A methionine sits on a loop of our target, a bacterial DUF302 domain-containing protein (the sequence may be just one domain of it), and the helices of a 63-residue minibinder gather around its greasy side chain. Every structure and effect described here comes from prediction, and no binding has been measured.

The target: MRLYLLEDFTSDQITAITSRLNEMELAGAMEGIYWLPCPQELLSDVQKDHTEECGPHCMAVEINGTELRMELLVRARNKLRCECVSYASPELRAHMIKYIDDMLTELDIYV

The starting binder: QKIRKRFPEFSENDLGNTIPAKRILYFILKDEYGFTDEEIKELYKKGKSFKELYNEYVVPILQ

The predicted pose of the binder on its target:
Amino acid sequence: MRLYLLEDFTSDQITAITSRLNEMELAGAMEGIYWLPCPQELLSDVQKDHTEECGPHCMAVEINGTELRMELLVRARNKLRCECVSYASPELRAHMIKYIDDMLTELDIYV
Amino acid sequence: QKIRKRFPEFSENDLGNTIPAKRILYFILKDEYGFTDEEIKELYKKGKSFKELYNEYVVPILQ
């Protein structure tokens, strides 16, 4: 699995990140899982076509211990397996990594 | 303090990455057991761990 991995957060930094993600209402049903919605304009044609049935399309973030990991796979919130579940394009990937990095900067966490 | 930034494709982090298994558990809870998202969150509020939920709900289906 291709990942964006950030390691060695302090416990205070993990608490700040978790509080921010909860405040943004991004928490999934599974503990430690957060769903970052992908901008519609950066999705593939298949993903755009599948938005109503399988969507919304998101990238999964897991916070576990002192680590944050984001899969570079675009997932469908309402479908486990589908052709619309595929790795992010370079443009989408760069956008979503920047989104995480910008959120951390707003929390005074510098990567 | 230094935050380590990495982009692993084939690493021990795949062995520790629980996102795929949590997706499997989620759809088993919904499709086989009829749980709603709120009922799933309630299981965690009762103090169930991911490992306990996986052993309780997923392992019996994989028999």

That methionine is the target's Met30. Elsewhere, the binder's strand pairs with the target's first strand, backbone to backbone. Each variant changes the binder and is compared with the best design so far, initially the starting one.

Would asparagine in place of Lys22, lysine in place of Ile24 and phenylalanine in place of Tyr44 strengthen the grip? Lys22, in the first helix, lies against the target's Met30 and Ile33, hydrogen bonds to its Glu31 backbone and forms a salt bridge with its Glu62. Ile24 grazes target Leu80, and Tyr44, in the second helix, rests on target Met30 and Glu31.

No, the predicted grip is far weaker, and no reliable bound arrangement emerges. Asparagine is short and uncharged, so losing the salt bridge is a plausible cause, though any of the changes could contribute.

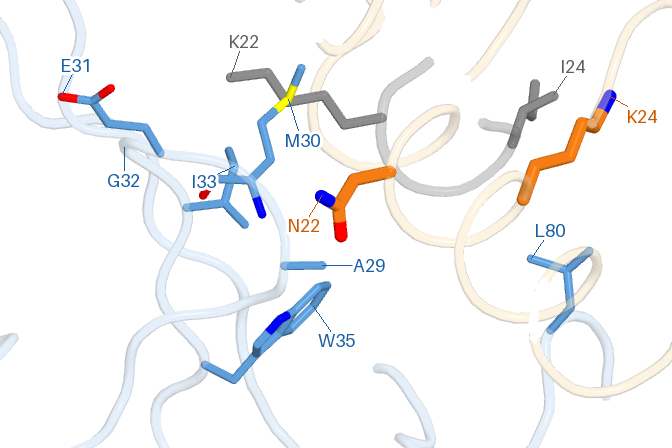
Asparagine in place of Lys22 and lysine in place of Ile24 near target Met30, Ile33 and Leu80, with old side chains gray, new ones orange and target residues blue. Throughout, dashed lines are the polar contacts of just the one model drawn; the text counts only contacts that most of the models share.

Do aspartate in place of Glu9, proline in place of Thr18 and glutamate in place of Asp37 leave binding intact? The strand's Glu9 touches target Arg2, the first helix's Thr18 hydrogen bonds to target Glu62, and the second helix's Asp37 meets target Ala29.

No, predicted binding is badly impaired. Asp9 hydrogen bonds to the target's Met1 backbone and Glu37 still meets Ala29, but Pro18 merely leans on Glu62. Proline has no hydrogen to donate, which makes it a suspect, although it is not tested alone.

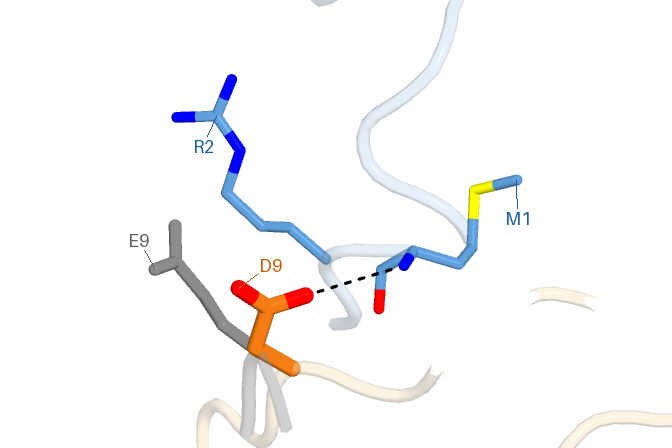
Aspartate in place of Glu9, beside target Met1 and Arg2.

Does glutamate in place of Lys22, the partner of target Glu62, help or hurt on its own?

It hurts greatly in the prediction, which cannot place the binder with confidence. The change probably turns attraction to Glu62 into repulsion, and a carboxylate cannot donate lysine's hydrogen bond to the target backbone.

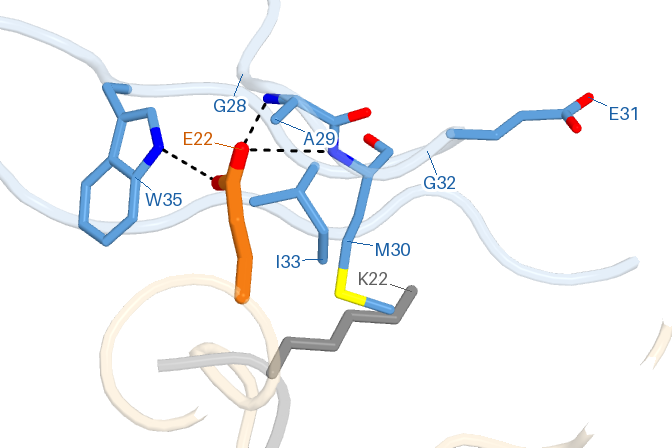
Glutamate in place of Lys22, near target Met30, Glu31 and Ile33.

If we introduced valine in place of Pro8 and glutamate in place of Asp14, should we expect improvement? Pro8, in the strand, makes a backbone hydrogen bond with target Leu3 and nestles against it and Leu5. Asp14, in a loop, only brushes target Met1 and Leu3.

No, expect no meaningful change. Val8 reproduces proline's contacts and Glu14 finds no lasting partner, so we keep the starting design.

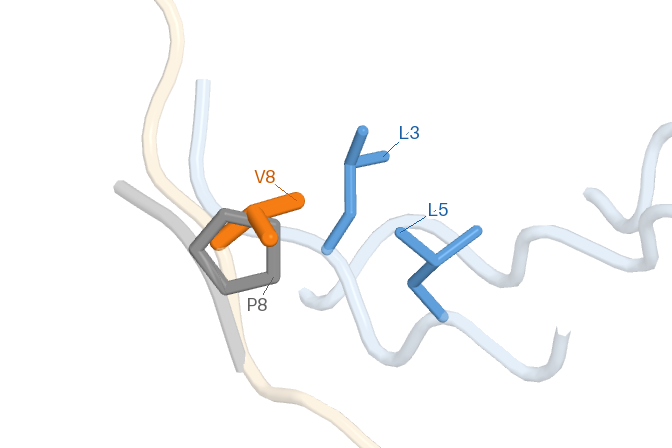
Valine in place of Pro8, against target Leu3 and Leu5.

Would the larger leucine in place of Pro8, over the same target leucines, tighten the hold?

No, predicted binding stays roughly where it was, and the change is not kept. Leu8 preserves the backbone bond and the packing, suggesting that this spot accepts several nonpolar shapes.

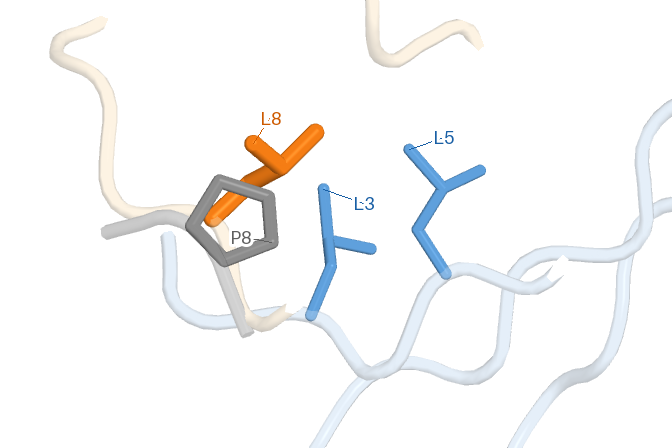
Leucine in place of Pro8, against target Leu3 and Leu5.

Does binding survive tyrosine in place of Arg4 with arginine in place of Lys22? Arg4, in the strand, pairs with target Glu7 through both backbone and charge, and touches target Asp8. Lys22 bridges to target Glu62.

No, predicted binding suffers severely, and the binder's position becomes uncertain. Tyrosine gives up a salt bridge, while arginine keeps the charge but may be too broad for lysine's niche. We cannot separate the two effects.

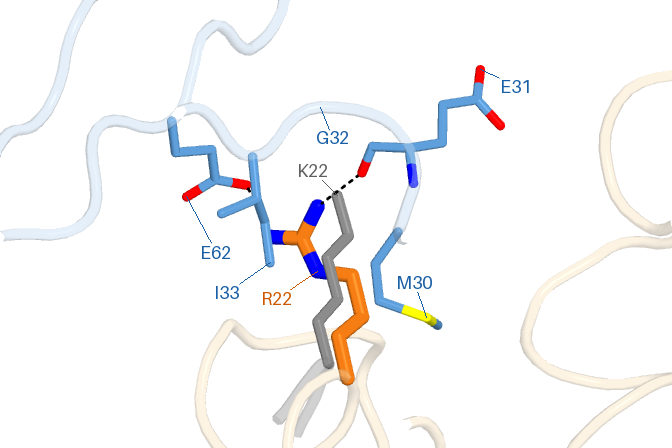
Arginine in place of Lys22, near target Met30, Ile33 and Glu62.

Is glutamine in place of Lys5, together with glutamate in place of Lys22, a help or a hindrance? Lys5 reaches from the strand across target Tyr4, Leu6 and Val111 to a salt bridge with Asp101, much as Lys22 reaches target Glu62.

It is a large predicted hindrance, with no trustworthy complex. Glu22 does this by itself, so we learn little about glutamine.

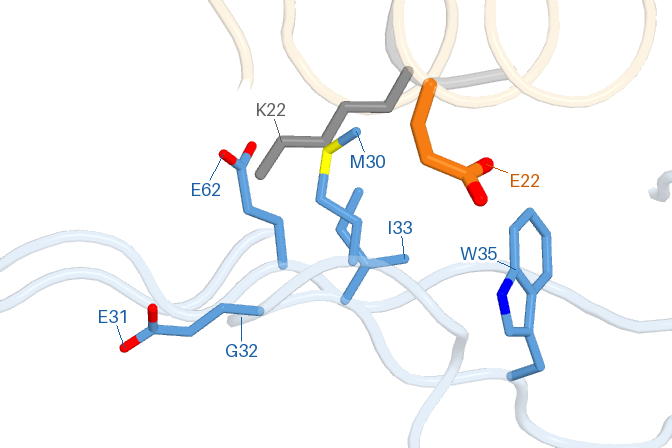
Glutamate in place of Lys22, near target Glu31, Ile33 and Glu62.

With arginine in place of Phe27, should we expect a better binder? This ring in the first helix lies against the target loop of Asn78, Lys79 and Leu80.

No, expect a steep decline, with no dependable docking. The likely reason is that arginine replaces a nonpolar surface with positive charge near the target's Arg77 and Lys79.

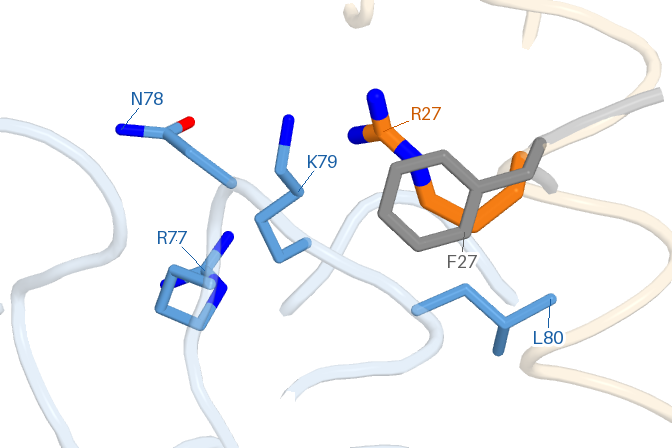
Arginine in place of Phe27, beside target Arg77, Asn78, Lys79 and Leu80.

Would histidine in place of Phe7, phenylalanine in place of Leu25 and glutamine in place of Tyr26 firm up the grip? The strand's Phe7 sits on target Tyr4 and Ile97. In the first helix, Leu25 and Tyr26 both cover target Met30, and Tyr26 also covers Ala29.

No, the modelled grip weakens sharply and no convincing complex forms. Two aromatic side chains become more polar and a leucine grows bulkier, so nonpolar packing may suffer in both regions.

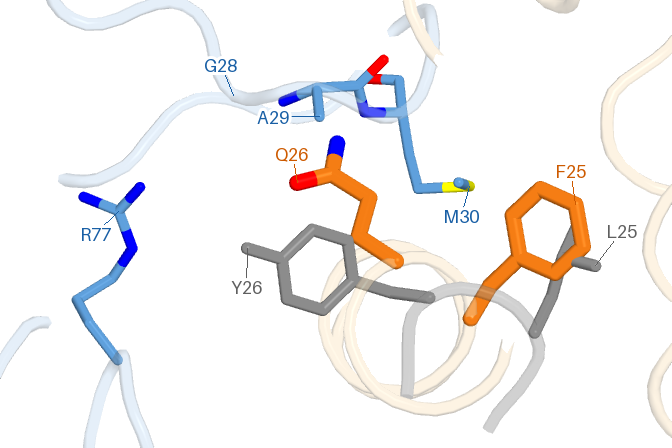
Glutamine in place of Tyr26 and phenylalanine in place of Leu25, overlaid on the earlier design's pose near target Ala29 and Met30.

Does arginine in place of Lys5, which spans target Tyr4, Leu6 and Val111 to reach Asp101, leave binding intact?

Yes, and it improves predicted binding, giving a new best design so far. Arg5 keeps the packing and the salt bridge and adds a hydrogen bond to Tyr4. Its broad guanidinium group can donate in several directions, which probably lets it serve Tyr4 and Asp101 at once.

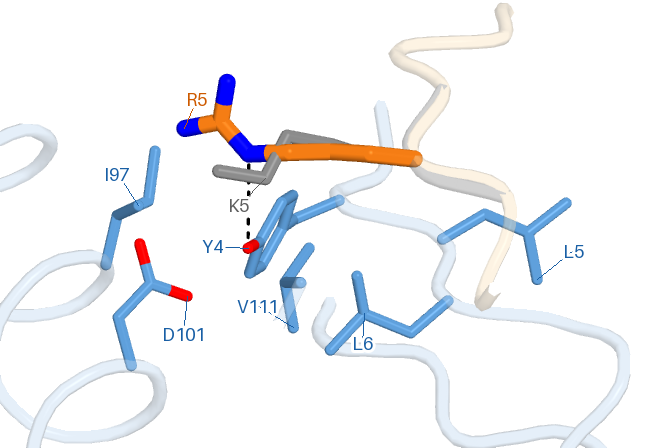
Arginine in place of Lys5, among target Tyr4, Leu6, Asp101 and Val111.

Do valine in place of Arg5, asparagine in place of Arg6 and aspartate in place of Tyr44 help or hurt? Arg5 holds target Tyr4 and Asp101, Arg6 pairs with the target's Leu5 backbone and bridges to its Glu7, and Tyr44 covers target Met30 and Glu31.

They are predicted to hurt badly, leaving the binding mode unresolved. The strand gives up positive charges that face acidic partners, and Asp44 would bring negative charge toward Glu31. Any of these could be responsible.

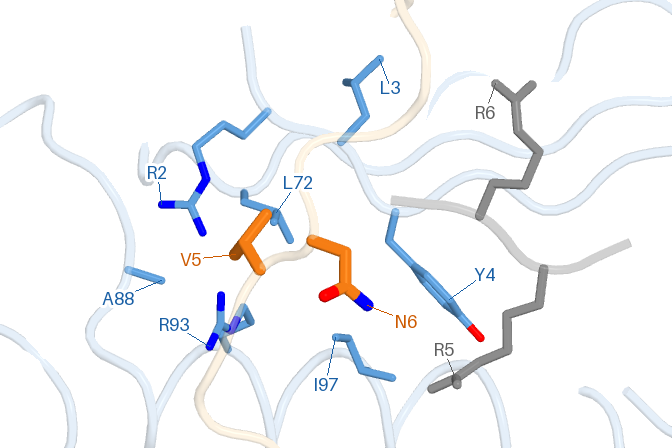
Valine in place of Arg5 and asparagine in place of Arg6, overlaid on the earlier design's pose near target Leu3, Tyr4 and Ile97.

If we introduced isoleucine in place of Pro8, aspartate in place of Glu9 and alanine in place of Val58, should the binder improve? Pro8 rests on target Leu3 and Leu5, Glu9 on target Arg2, and Val58, in the third helix, has no regular contact with the target.

Yes, improvement is expected, and all three join Arg5 in the best design so far. Ile8 keeps proline's contacts, Asp9 touches Arg2 and adds a hydrogen bond to the target's Met1 backbone, and the binder's Phe50 now meets target Met30 while its Ile40 lets go. Isoleucine favors strands, which may help, but no single change can take the credit. Asp9 also appeared in the much poorer Pro18 variant, so its companions there look more likely to blame.

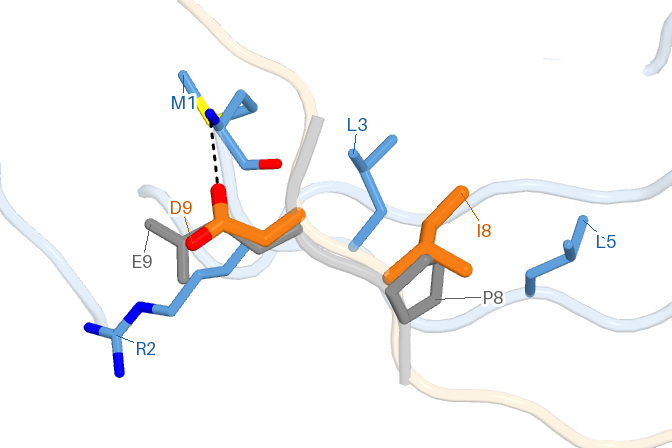
Isoleucine in place of Pro8 and aspartate in place of Glu9, along target Met1, Arg2, Leu3 and Leu5.

Would tryptophan in place of Arg5 and arginine in place of Lys22 strengthen the hold? The old residues form salt bridges with target Asp101 and Glu62, respectively.

No, the computed hold is far weaker, with no credible placement. Tryptophan is bulky and cannot pair its way to a salt bridge with Asp101. Arg22 again accompanies a large decline, though it is never tried alone.

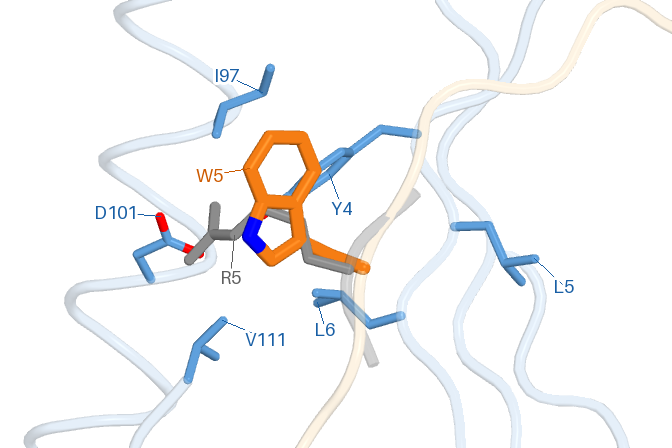
Tryptophan in place of Arg5, among target Tyr4, Leu6, Asp101 and Val111.

Is binding preserved with tyrosine in place of Arg4, tryptophan in place of Arg6 and glutamate in place of Asn17? Both arginines form salt bridges with target Glu7, while Asn17, in a loop, skims target Met1, Leu3 and Arg69.

No, predicted binding is heavily impaired. The strands still pair, both rings lie on Glu7, and Trp6 even hydrogen bonds to it, yet the salt bridges are gone. Glu17 makes no stable contact, and the binder's Gly16 loses its backbone bond to Arg69. Packing apparently fails to make up for these losses.

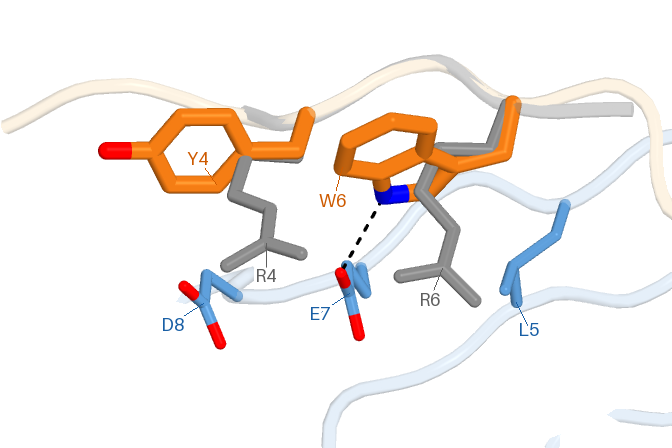
Tryptophan in place of Arg6 and tyrosine in place of Arg4, beside target Leu5, Glu7 and Asp8.

Does aspartate in place of Arg5, the partner of target Tyr4 and Asp101, help or hurt?

It hurts predicted binding greatly. Asp5 still touches target Tyr4 and Leu6, but the salt bridge, the hydrogen bond to Tyr4 and the contact with Val111 disappear. A short acid probably has both the wrong reach and the wrong charge for Asp101.

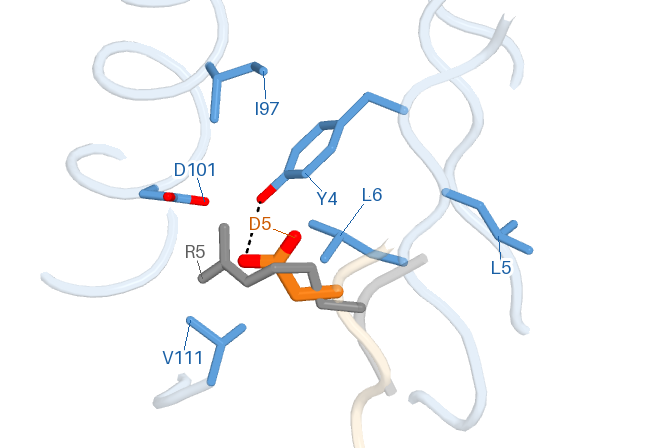
Aspartate in place of Arg5, among target Tyr4, Leu6, Asp101 and Val111.

Should we expect a gain from leucine in place of Phe10 and isoleucine in place of Arg23? Phe10, in the strand, bonds backbone to backbone with target Met1 and touches Leu3 and Arg69. Arg23, in the first helix, lies on target Trp35 and Arg75 and hydrogen bonds to the Ala76 backbone, but sits near the like charges of Arg75 and Arg77.

Yes, expect improvement, and both changes are kept. Leu10 retains the Met1 bond and the Leu3 contact. Ile23 gives up the hydrogen bond but still packs against Trp35 and Arg75, while the binder's Ile19 settles onto target Ile33 and Arg69, and its Ile24 onto Leu80. Relief of charge repulsion is a reasonable explanation, though Leu10 may contribute.

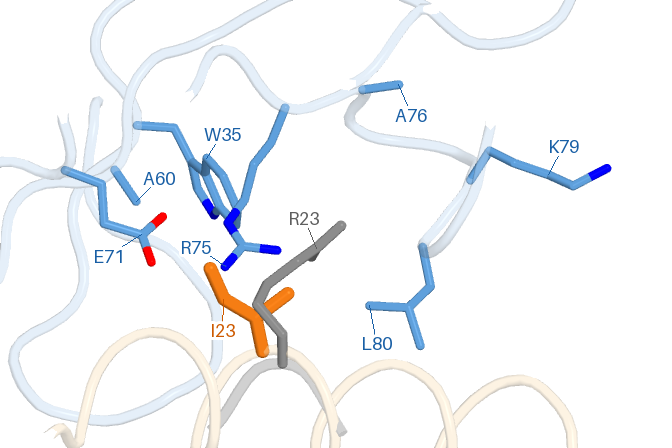
Isoleucine in place of Arg23, near target Trp35, Arg75 and Ala76.

That variant is the best overall, carrying Arg5, Ile8, Asp9, Leu10, Ile23 and Ala58. It is predicted to bind far better than the start, with a confidently modelled interface.

Its sequence: QKIRRRFIDLSENDLGNTIPAKIILYFILKDEYGFTDEEIKELYKKGKSFKELYNEYAVPILQ

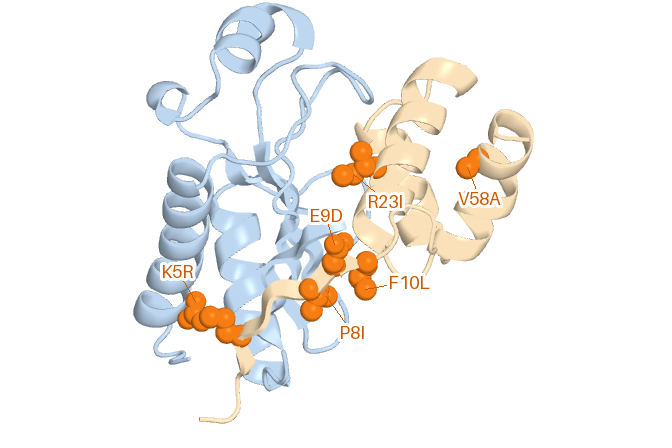
The final complex, with the target pale blue, the binder pale orange and side chains that differ from the start as orange spheres.

What, then, does this target want? The predictions favor a binder strand paired along target Met1 to Glu7, with arginines at binder positions 4 and 6 facing Glu7 and, most clearly, arginine at 5 reaching Tyr4 and Asp101. Positions 7, 8 and 10 suit nonpolar side chains, with some latitude at 8.

In the helices, they favor lysine at 22 for the target's Glu62 and Glu31 backbone, and phenylalanine at 27 against its Asn78 to Leu80 loop. Less directly, they support a hydrogen bond donor at 18, isoleucine at 23 beside target Trp35, and leucine at 25 with tyrosines at 26 and 44 around target Met30. They argue against acids at 5 or 22, against trading the strand's charges for aromatic rings, and against positive charge near the target's basic stretch from Arg75 to Lys79.